The target is a DUF551 domain-containing protein from Eubacteriales.

Target sequence (residues unprefixed): MEKFKETKEDGRWIPVAEGMPQKNCLYLITYENASGRHSDAAFYDPDPGAWFWDEEETQKVQRKILAWRPLPAPYQPEQ

Starting antibody Fv (heavy chain H: and light chain L:, each numbered sequentially): VH: QVQLQESGPGLVKPSQTLSLTCTVSAYSNSEDDSFNWIRQHPGKGLEWIGYILYDGDTYYNPSLKSRVTISRDTSKNQFSLKLSSVTAADTAVYYCARLDLKEYSSSWGQGTTLTVSS VL: DIQMTQSPSSLSASVGDRVTITCRASQNIKKFLAWYQQKPGKVPKPLIYSASTLQSGVPSRFSGSGSGTDFTLTISSLQPEDVATYFCHQWLDFETTFGAGTKLELK

Folding the sequences together gives this model.
Amino acid sequence: MEKFKETKEDGRWIPVAEGMPQKNCLYLITYENASGRHSDAAFYDPDPGAWFWDEEETQKVQRKILAWRPLPAPYQPEQ
Amino acid sequence: QVQLQESGPGLVKPSQTLSLTCTVSAYSNSEDDSFNWIRQHPGKGLEWIGYILYDGDTYYNPSLKSRVTISRDTSKNQFSLKLSSVTAADTAVYYCARLDLKEYSSSWGQGTTLTVSS
Amino acid sequence: DIQMTQSPSSLSASVGDRVTITCRASQNIKKFLAWYQQKPGKVPKPLIYSASTLQSGVPSRFSGSGSGTDFTLTISSLQPEDVATYFCHQWLDFETTFGAGTKLELK
């Protein structure tokens, strides 16, 4: 029975060492501080190659991002 | 108003470790603040050494990274610079500075002169 | 590292002159640029942040402009107390960097 199979579109964290996002949009991110690893969301702009908390790019992310992933697909009601 | 004050020995011999402390007063903690060490050689421009965030994460100038440690003592509202294996080239005025990336403001200490001399 | 190239390295101007100092970043820094004034023997004083926003208490004769890689600090009418060295400072990268400075003197 394969009903618990994870789909590729919801898949994996991408370490920043493996590559950076190619589009300027919102991503899920992982960062680390003294209390551990945390998930959040941030915008990545490939030019200048930086992360921002806001879409207007006025508040830069002051921490190194460890990994990122695309947002999951939107909720789709069952039919 | 946040205030910063550097303290340190003034004179250090070659090959020793420079140790400076910055005391921060009138400050509320924010995750978006960086606490920086910046130096200025005689007659020259400003060189960023590194910073520490509230939670202890550190970032260093790559040219100095092998010799630099920045740390915090949160109980005393202090952060410190250690620079190992100093030479005459490390003679400079050393500033501590708070950069507030949420409000886009900075606050600087008065600076402390460090001389490396035998 | 983001390199900040400041020009000119020095200039002389007369009281009342319009003075322009430029800073060029080696890559796009958006508007994450600050300007500082440093008088001899003094700590650097913030003048402008986010490329164009005046710090509180800074005279209105100072202005900043630019975005991306090319930035300008302008003094619309030079005063004697404006004799100083001026630095730009990029805040985009974790490893922030300063321009080498522009020394401004009176003729």
């Amino acid at each position: 029975m394969e009903k618990f199979k994870e789909t590729k579109e919801d898949g994996r964290w991408i370490p920043v060492a493996e590559g950076m996002p190619q589009k300027n949009c919102l991503y899920l991110i992982t960062y680390e501080n003294a209390s551990g690893r945390h998930s959040d969301a941030a915008f990545y702009d490939p030019d200048p190659g930086a992360w921002f908390w806001d879409e207007e790019e006025t508040q830069k992310v002051q921490r190194k991002i460890l990994a990122w992933r695309p947002l999951p697909a939107p909720y789709q009601p069952e039919q | 108003q946040v205030q910063l004050q550097e303290s340190g020995p003034g004179l250090v011999k070659p090959s020793q470790t420079l140790s400076l402390t910055c005391t921060v007063s009138a400050y509320s903690n924010s995750e978006d603040d960086s606490f920086n060490w910046i130096r200025q050689h005689p007659g020259k421009g400003l060189e960023w050494i590194g910073y520490i965030l509230y939670d202890g994460d550190t970032y260093y100038n790559p040219s100095l990274k092998s010799r630099v440690t920045i740390s915090r003592d949160t109980s005393k509202n202090q952060f410190s610079l250690k620079l190992s294996s100093v030479t005459a080239a490390d003679t400079a005025v050393y500033y501590c500075a708070r950069l507030d990336l949420k409000e886009y403001s900075s606050s600087w200490g008065q600076g402390t002169t460090l001389t490396v001399s035998s | 590292d983001i390199q900040m190239t400041q020009s000119p390295s020095s200039l002389s101007a007369s009281v009342g002159d319009r003075v322009t100092i430029t800073c060029r970043a080696s890559q796009n820094i958006k508007k994450f640029l600050a300007w500082y004034q440093q008088k001899p023997g003094k700590v650097p004083k913030p003048l402008i942040y986010s490329a164009s926003t005046l710090q509180s208490g800074v005279p209105s004769r100072f202005s900043g402009s630019g975005s991306g890689t090319d930035f300008t600090l302008t003094i619309s009418s030079l005063q004697p107390e404006d004799v100083a060295t001026y630095f730009c400072h990029q805040w985009l990268d974790f490893e922030t960097t300063f321009g080498a400075g522009t020394k401004l003197e009176l003729k």

All structures and binding effects here are predicted by computation, not measured.

## H:S34D + H:K102E + L:F32I

H:S34 has no steady target contact, H:K102 grazes Q59, and L:F32 rests against F52, T58 and K60. How would you describe the predicted impact of H:S34D + H:K102E + L:F32I on binding?

Negligible, most likely, so the starting design remains the template, the running best on which each mutant is built. L:I32 keeps the same neighbours, H:D34 brushes Q62, and H:E102 hydrogen-bonds to W53 and Q62 and pairs with R63. But the antibody shifts, and H:D55 and H:D57 lose their salt bridges to R63, so gains and losses may cancel.

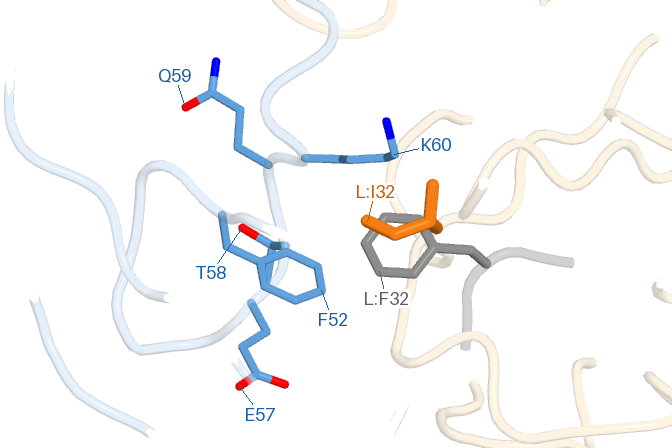
L:F32I beside target F52, E57, T58, Q59 and K60, with the old side chain gray, the new one orange and target residues blue. Only one of the repeated predictions is pictured each time, with dashes for its possible hydrogen bonds; the text counts only contacts that most of the models share.

## L:L92Y

L:L92 lies against P48 and F52, and its backbone hydrogen-bonds to K60. What's the predicted binding outcome of L:L92Y?

A large reduction. The mutant has no reliable modelled placement, so its contacts cannot be read. Tyrosine may be too bulky for a spot that suits leucine's shape.

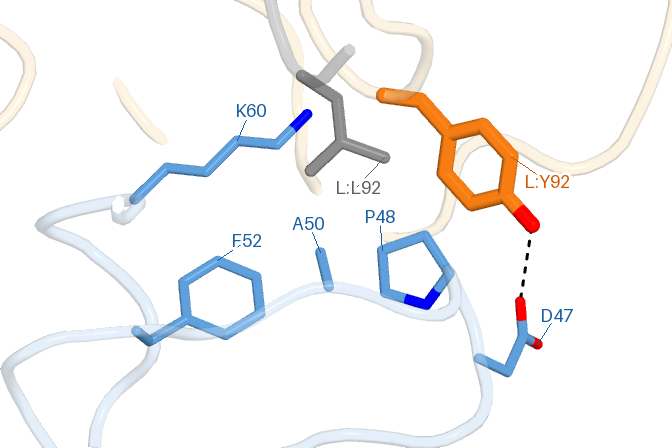
L:L92Y beside target D47, P48, A50, F52 and K60.

## L:W91F

L:W91 only skims K60. How does L:W91F compare with the template in predicted affinity?

It outperforms the template and takes its place. Phenylalanine also just skims K60, so the contacts don't explain the gain. Perhaps the smaller ring lets the CDR-L3 loop settle better.

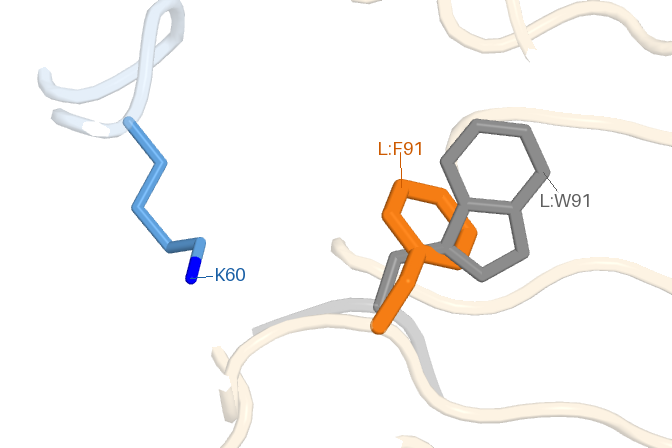
L:W91F beside target K60.

## H:Y59H + H:L101F + L:D93E

H:Y59 hydrogen-bonds to the backbone of Q62 and K64, H:L101 leans on Q62, and L:D93 grazes K60. What's H:Y59H + H:L101F + L:D93E likely to do to predicted binding?

Likely diminish it, and the template stays. H:F101 and L:E93 keep their predecessors' contacts, while H:H59 merely brushes Q62. Histidine's shorter reach is the natural suspect, though it is not tested alone.

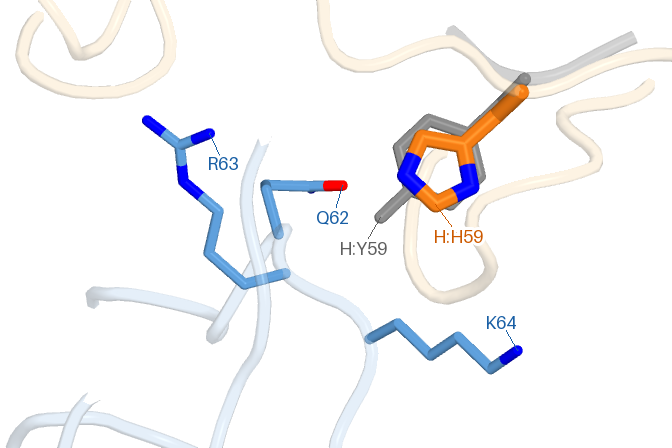
H:Y59H beside target Q62, R63 and K64.

## H:K102H + L:K30M

H:K102 grazes Q59, while L:K30 forms salt bridges with D45 and E57 and lies against P48. What is the expected impact of H:K102H + L:K30M on binding?

Negative, most likely. H:H102 gains a hydrogen bond to Q59, and L:M30 touches P48, F52 and E57, but uncharged methionine cannot form salt bridges. H:D57 also loses its pairing with R63. The missing charge pairs probably outweigh the new contacts.

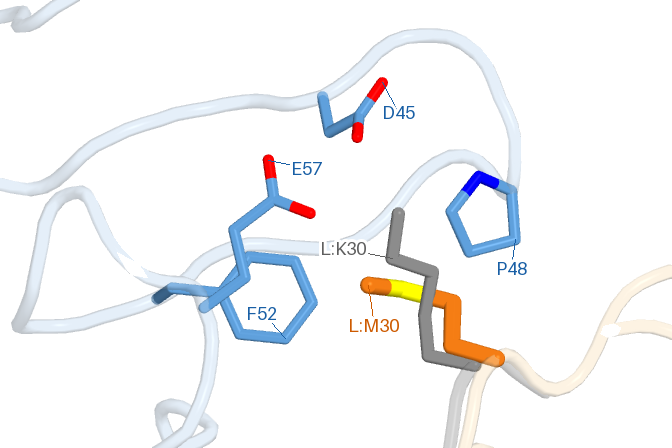
L:K30M beside target D45, P48, F52 and E57.

## H:Y104F + L:F32W

H:Y104 hydrogen-bonds to the K60 backbone, and L:F32 sits against F52, T58 and K60. What's the computed binding outcome of H:Y104F + L:F32W?

A large reduction. Lacking the hydroxyl, H:F104 loses steady contact. L:W32 keeps its neighbours, but L:L92 parts from F52 and H:L53 from R63. Crowding by tryptophan, the lost hydrogen bond, or both could be responsible.

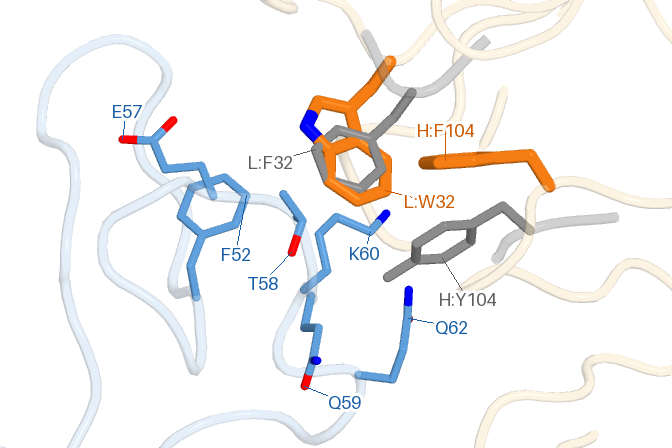
L:F32W + H:Y104F beside target F52, E57, T58, Q59, K60 and Q62.

## H:F35L + H:L101Q

H:F35 makes no lasting target contact, and H:L101 leans on Q62. How does H:F35L + H:L101Q compare with the template in predicted affinity?

It comes out ahead and becomes the template. H:L35 still makes no steady contact, but H:Q101 lies along Q59, K60 and Q62 and hydrogen-bonds to the K60 backbone. Elsewhere, H:E31 now engages W53, Q62 and R63. An amide plausibly suits this polar loop better than a hydrophobic side chain, though H:F35L may help indirectly.

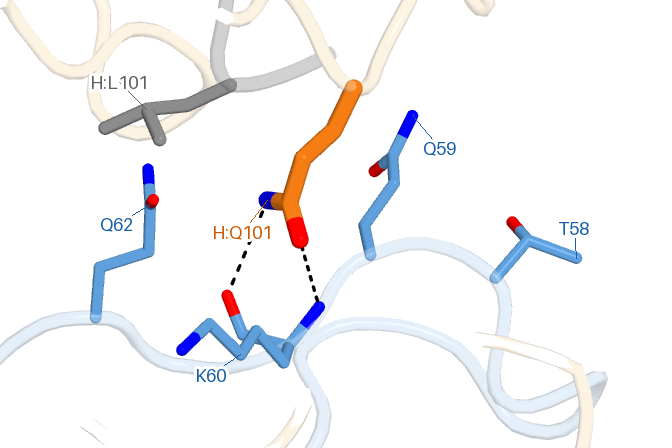
H:L101Q beside target T58, Q59, K60 and Q62.

## H:Y59T

H:Y59 lies against R63 and K64 and hydrogen-bonds to the K64 backbone. What's H:Y59T likely to do to predicted binding?

Likely weaken it. Threonine has no steady contact, and H:E31 and H:D33 lose their backbone bonds to Q62, although H:Q101 gains a hydrogen bond there. A hydroxyl alone seems insufficient without the ring that carries it to the target.

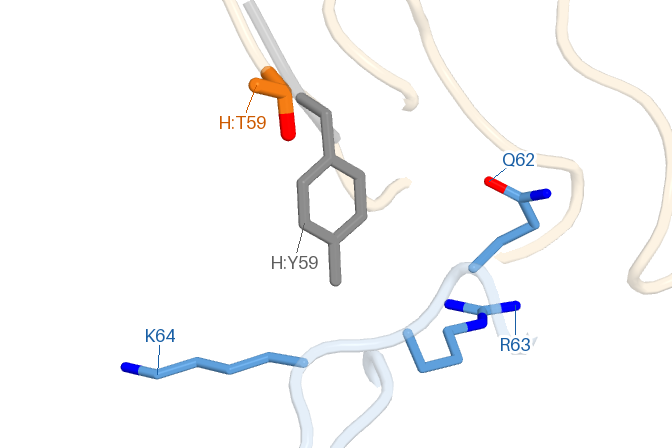
H:Y59T beside target Q62, R63 and K64.

## L:K30A + L:F91W

L:K30 pairs with D45 and E57 and touches P48, while the L:F91 backbone hydrogen-bonds to K60. How would you describe the predicted impact of L:K30A + L:F91W?

Negative, most likely. Alanine only grazes P48, L:W91 only grazes K60, and H:E31 loses its hold on W53, Q62 and R63. Both replacements may cost something, since one removes salt bridges and the other undoes an earlier gain.

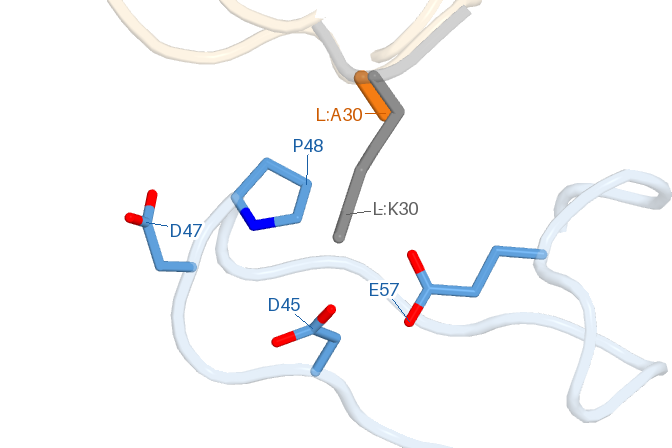
L:K30A beside target D45, D47, P48 and E57.

## L:F32V + L:L92I + L:F94L

L:F32 covers F52, E57, T58 and K60, L:L92 meets P48, F52 and K60, and L:F94 lies along Q62, R63 and K64. What's the predicted binding outcome of L:F32V + L:L92I + L:F94L?

A large reduction, with no dependable model of the complex. All the side chains stay hydrophobic, so size and shape probably matter here, but no single replacement can be blamed.

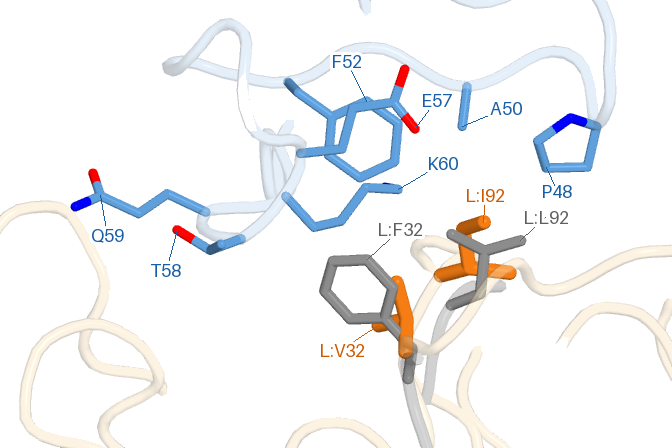
L:L92I + L:F32V beside target P48, A50, F52, E57, T58, Q59 and K60.

## H:D55Y + H:Y59L

H:D55 hydrogen-bonds to N33 and forms a salt bridge with R63, and H:Y59 holds R63 and K64. How does H:D55Y + H:Y59L compare with the template in predicted affinity?

It falls far short. H:Y55 rests on N33 and S35 without the polar bonds, H:L59 loses steady contact, and H:E31 and H:D33 release Q62. Removing both an acid and a ring from around R63 probably compounds the damage.

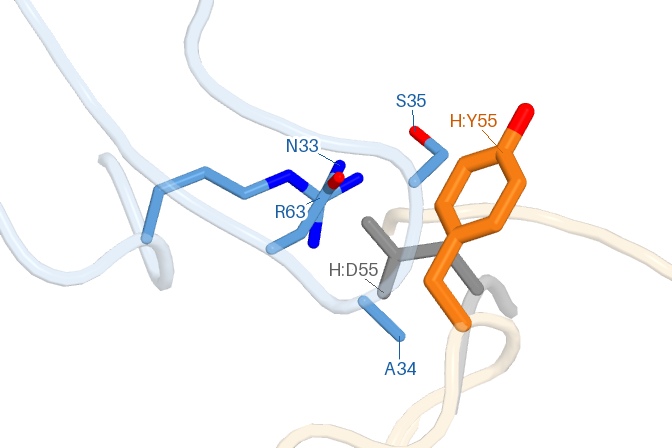
H:D55Y beside target N33, A34, S35 and R63.

## H:S30T + L:D93S

H:S30 has no regular target partner, and the L:D93 backbone hydrogen-bonds to K60. What's H:S30T + L:D93S likely to do to predicted binding?

Likely nothing, so neither is kept. H:T30 remains unengaged, L:S93 just brushes K60, and H:Y104 leaves T58. The aspartate and its backbone bond appear dispensable.

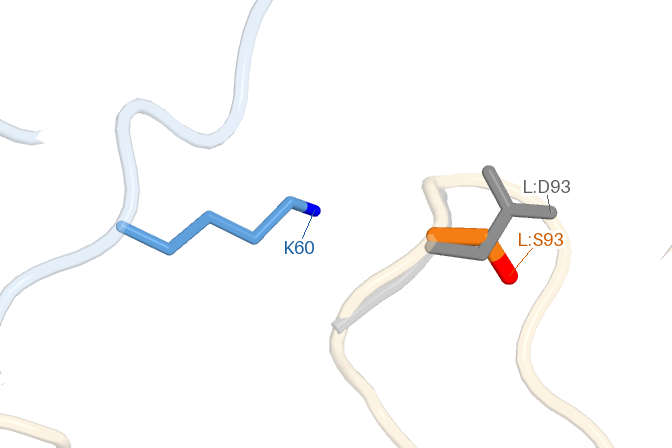
L:D93S beside target K60.

## H:D33K + H:D55E + L:D93R

The backbones of H:D33 and L:D93 hydrogen-bond to Q62 and K60 respectively, and H:D55 bonds to N33 and R63. What is the expected impact of H:D33K + H:D55E + L:D93R on binding?

Negligible, most likely, and the template stays. H:K33 only skims Q62, while L:R93 finds the backbone of P48 and G49. H:E55 loses the hydrogen bond to N33 but keeps the R63 salt bridge, suggesting that charge matters more there than length.

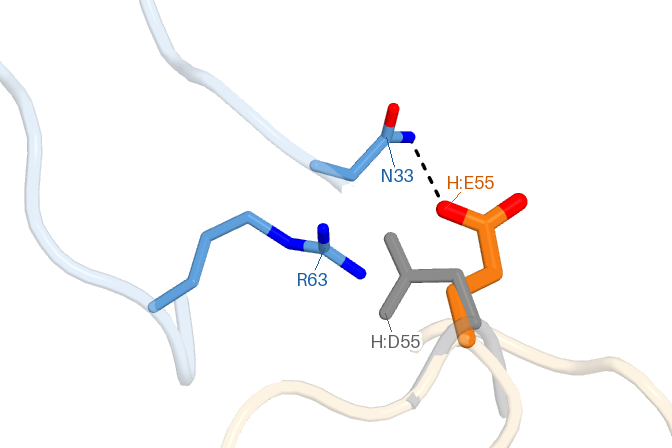
H:D55E beside target N33 and R63.

## H:Y104H + L:F32E + L:D93G

H:Y104 touches T58, L:F32 covers F52, E57, T58 and K60, and the L:D93 backbone bonds to K60. What's the computed binding outcome of H:Y104H + L:F32E + L:D93G?

A large reduction. H:H104 hydrogen-bonds to the T58 backbone, but L:E32 retains only F52 and L:G93 has no steady contact. An acid is probably ill suited between hydrophobic F52 and acidic E57, and glycine may also loosen CDR-L3.

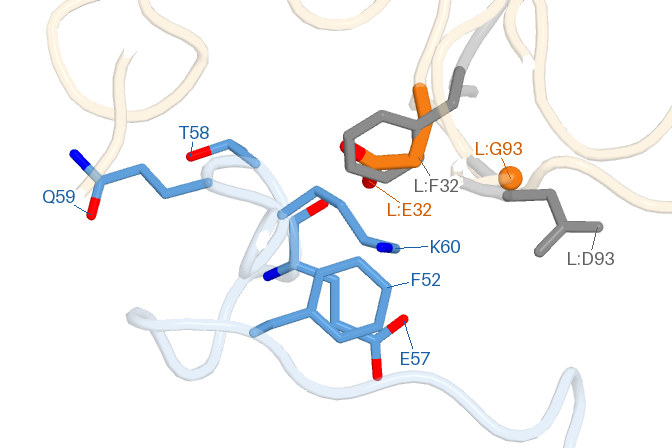
L:F32E + L:D93G beside target F52, E57, T58, Q59 and K60.

## H:D32G + L:D93S + L:E95N

H:D32 grazes W53, Q59 and Q62, the L:D93 backbone bonds to K60, and L:E95 has no steady contact. How does H:D32G + L:D93S + L:E95N compare with the template in predicted affinity?

It outperforms the template and replaces it. The H:G32 backbone hydrogen-bonds to Q62, and H:Y51 settles against that residue as H:Q101 leaves it. L:S93 brushes K60, and L:N95 remains unengaged. Glycine may let CDR-H1 approach more closely, but its share of the gain is not isolated.

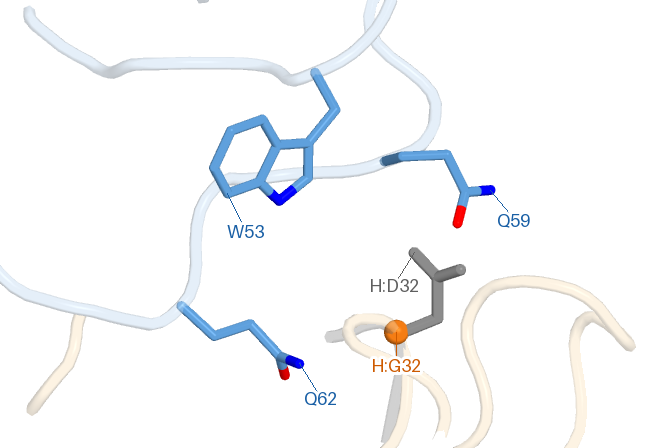
H:D32G beside target W53, Q59 and Q62.

## What the predictions favor

The best design carries H:D32G + H:F35L + H:L101Q + L:W91F + L:D93S + L:E95N and is predicted to bind far better than the start, with a confidently modelled interface.

Its sequence: VH: QVQLQESGPGLVKPSQTLSLTCTVSAYSNSEGDSLNWIRQHPGKGLEWIGYILYDGDTYYNPSLKSRVTISRDTSKNQFSLKLSSVTAADTAVYYCARLDQKEYSSSWGQGTTLTVSS VL: DIQMTQSPSSLSASVGDRVTITCRASQNIKKFLAWYQQKPGKVPKPLIYSASTLQSGVPSRFSGSGSGTDFTLTISSLQPEDVATYFCHQFLSFNTTFGAGTKLELK

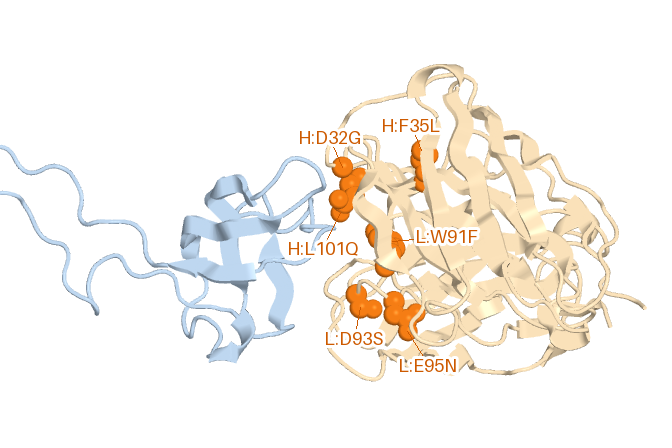
The final complex, with the target pale blue, the binder pale orange and side chains that differ from the start as orange spheres.

Along the target's Q59 to K64 loop, the predictions favor hydrogen bonds, including those from H:Q101 and the backbone of H:E31, H:G32 and H:D33. They also favor a long ring with a hydroxyl at H:Y59, where every substitute comes with weaker predicted binding, and L:F94 lying alongside. R63 calls for acids, supplied by H:E31, H:D55 and H:D57, while D45 and E57 call for the positive charge of L:K30.

Around P48 and F52, the models prefer the close hydrophobic fit of L:L92 and L:F32, although isoleucine is tolerated at the latter in one shifted complex. Phenylalanine is preferred to tryptophan at L:F91, and L:S93 occupies a comparatively permissive position.

The predictions argue against tyrosine in place of L:L92 and against shortening H:Y59. Less certainly, because these come with other replacements, they discourage neutralizing L:K30 or H:D55, changing H:Y104, and swapping L:F32 for a bulkier, much smaller or acidic residue.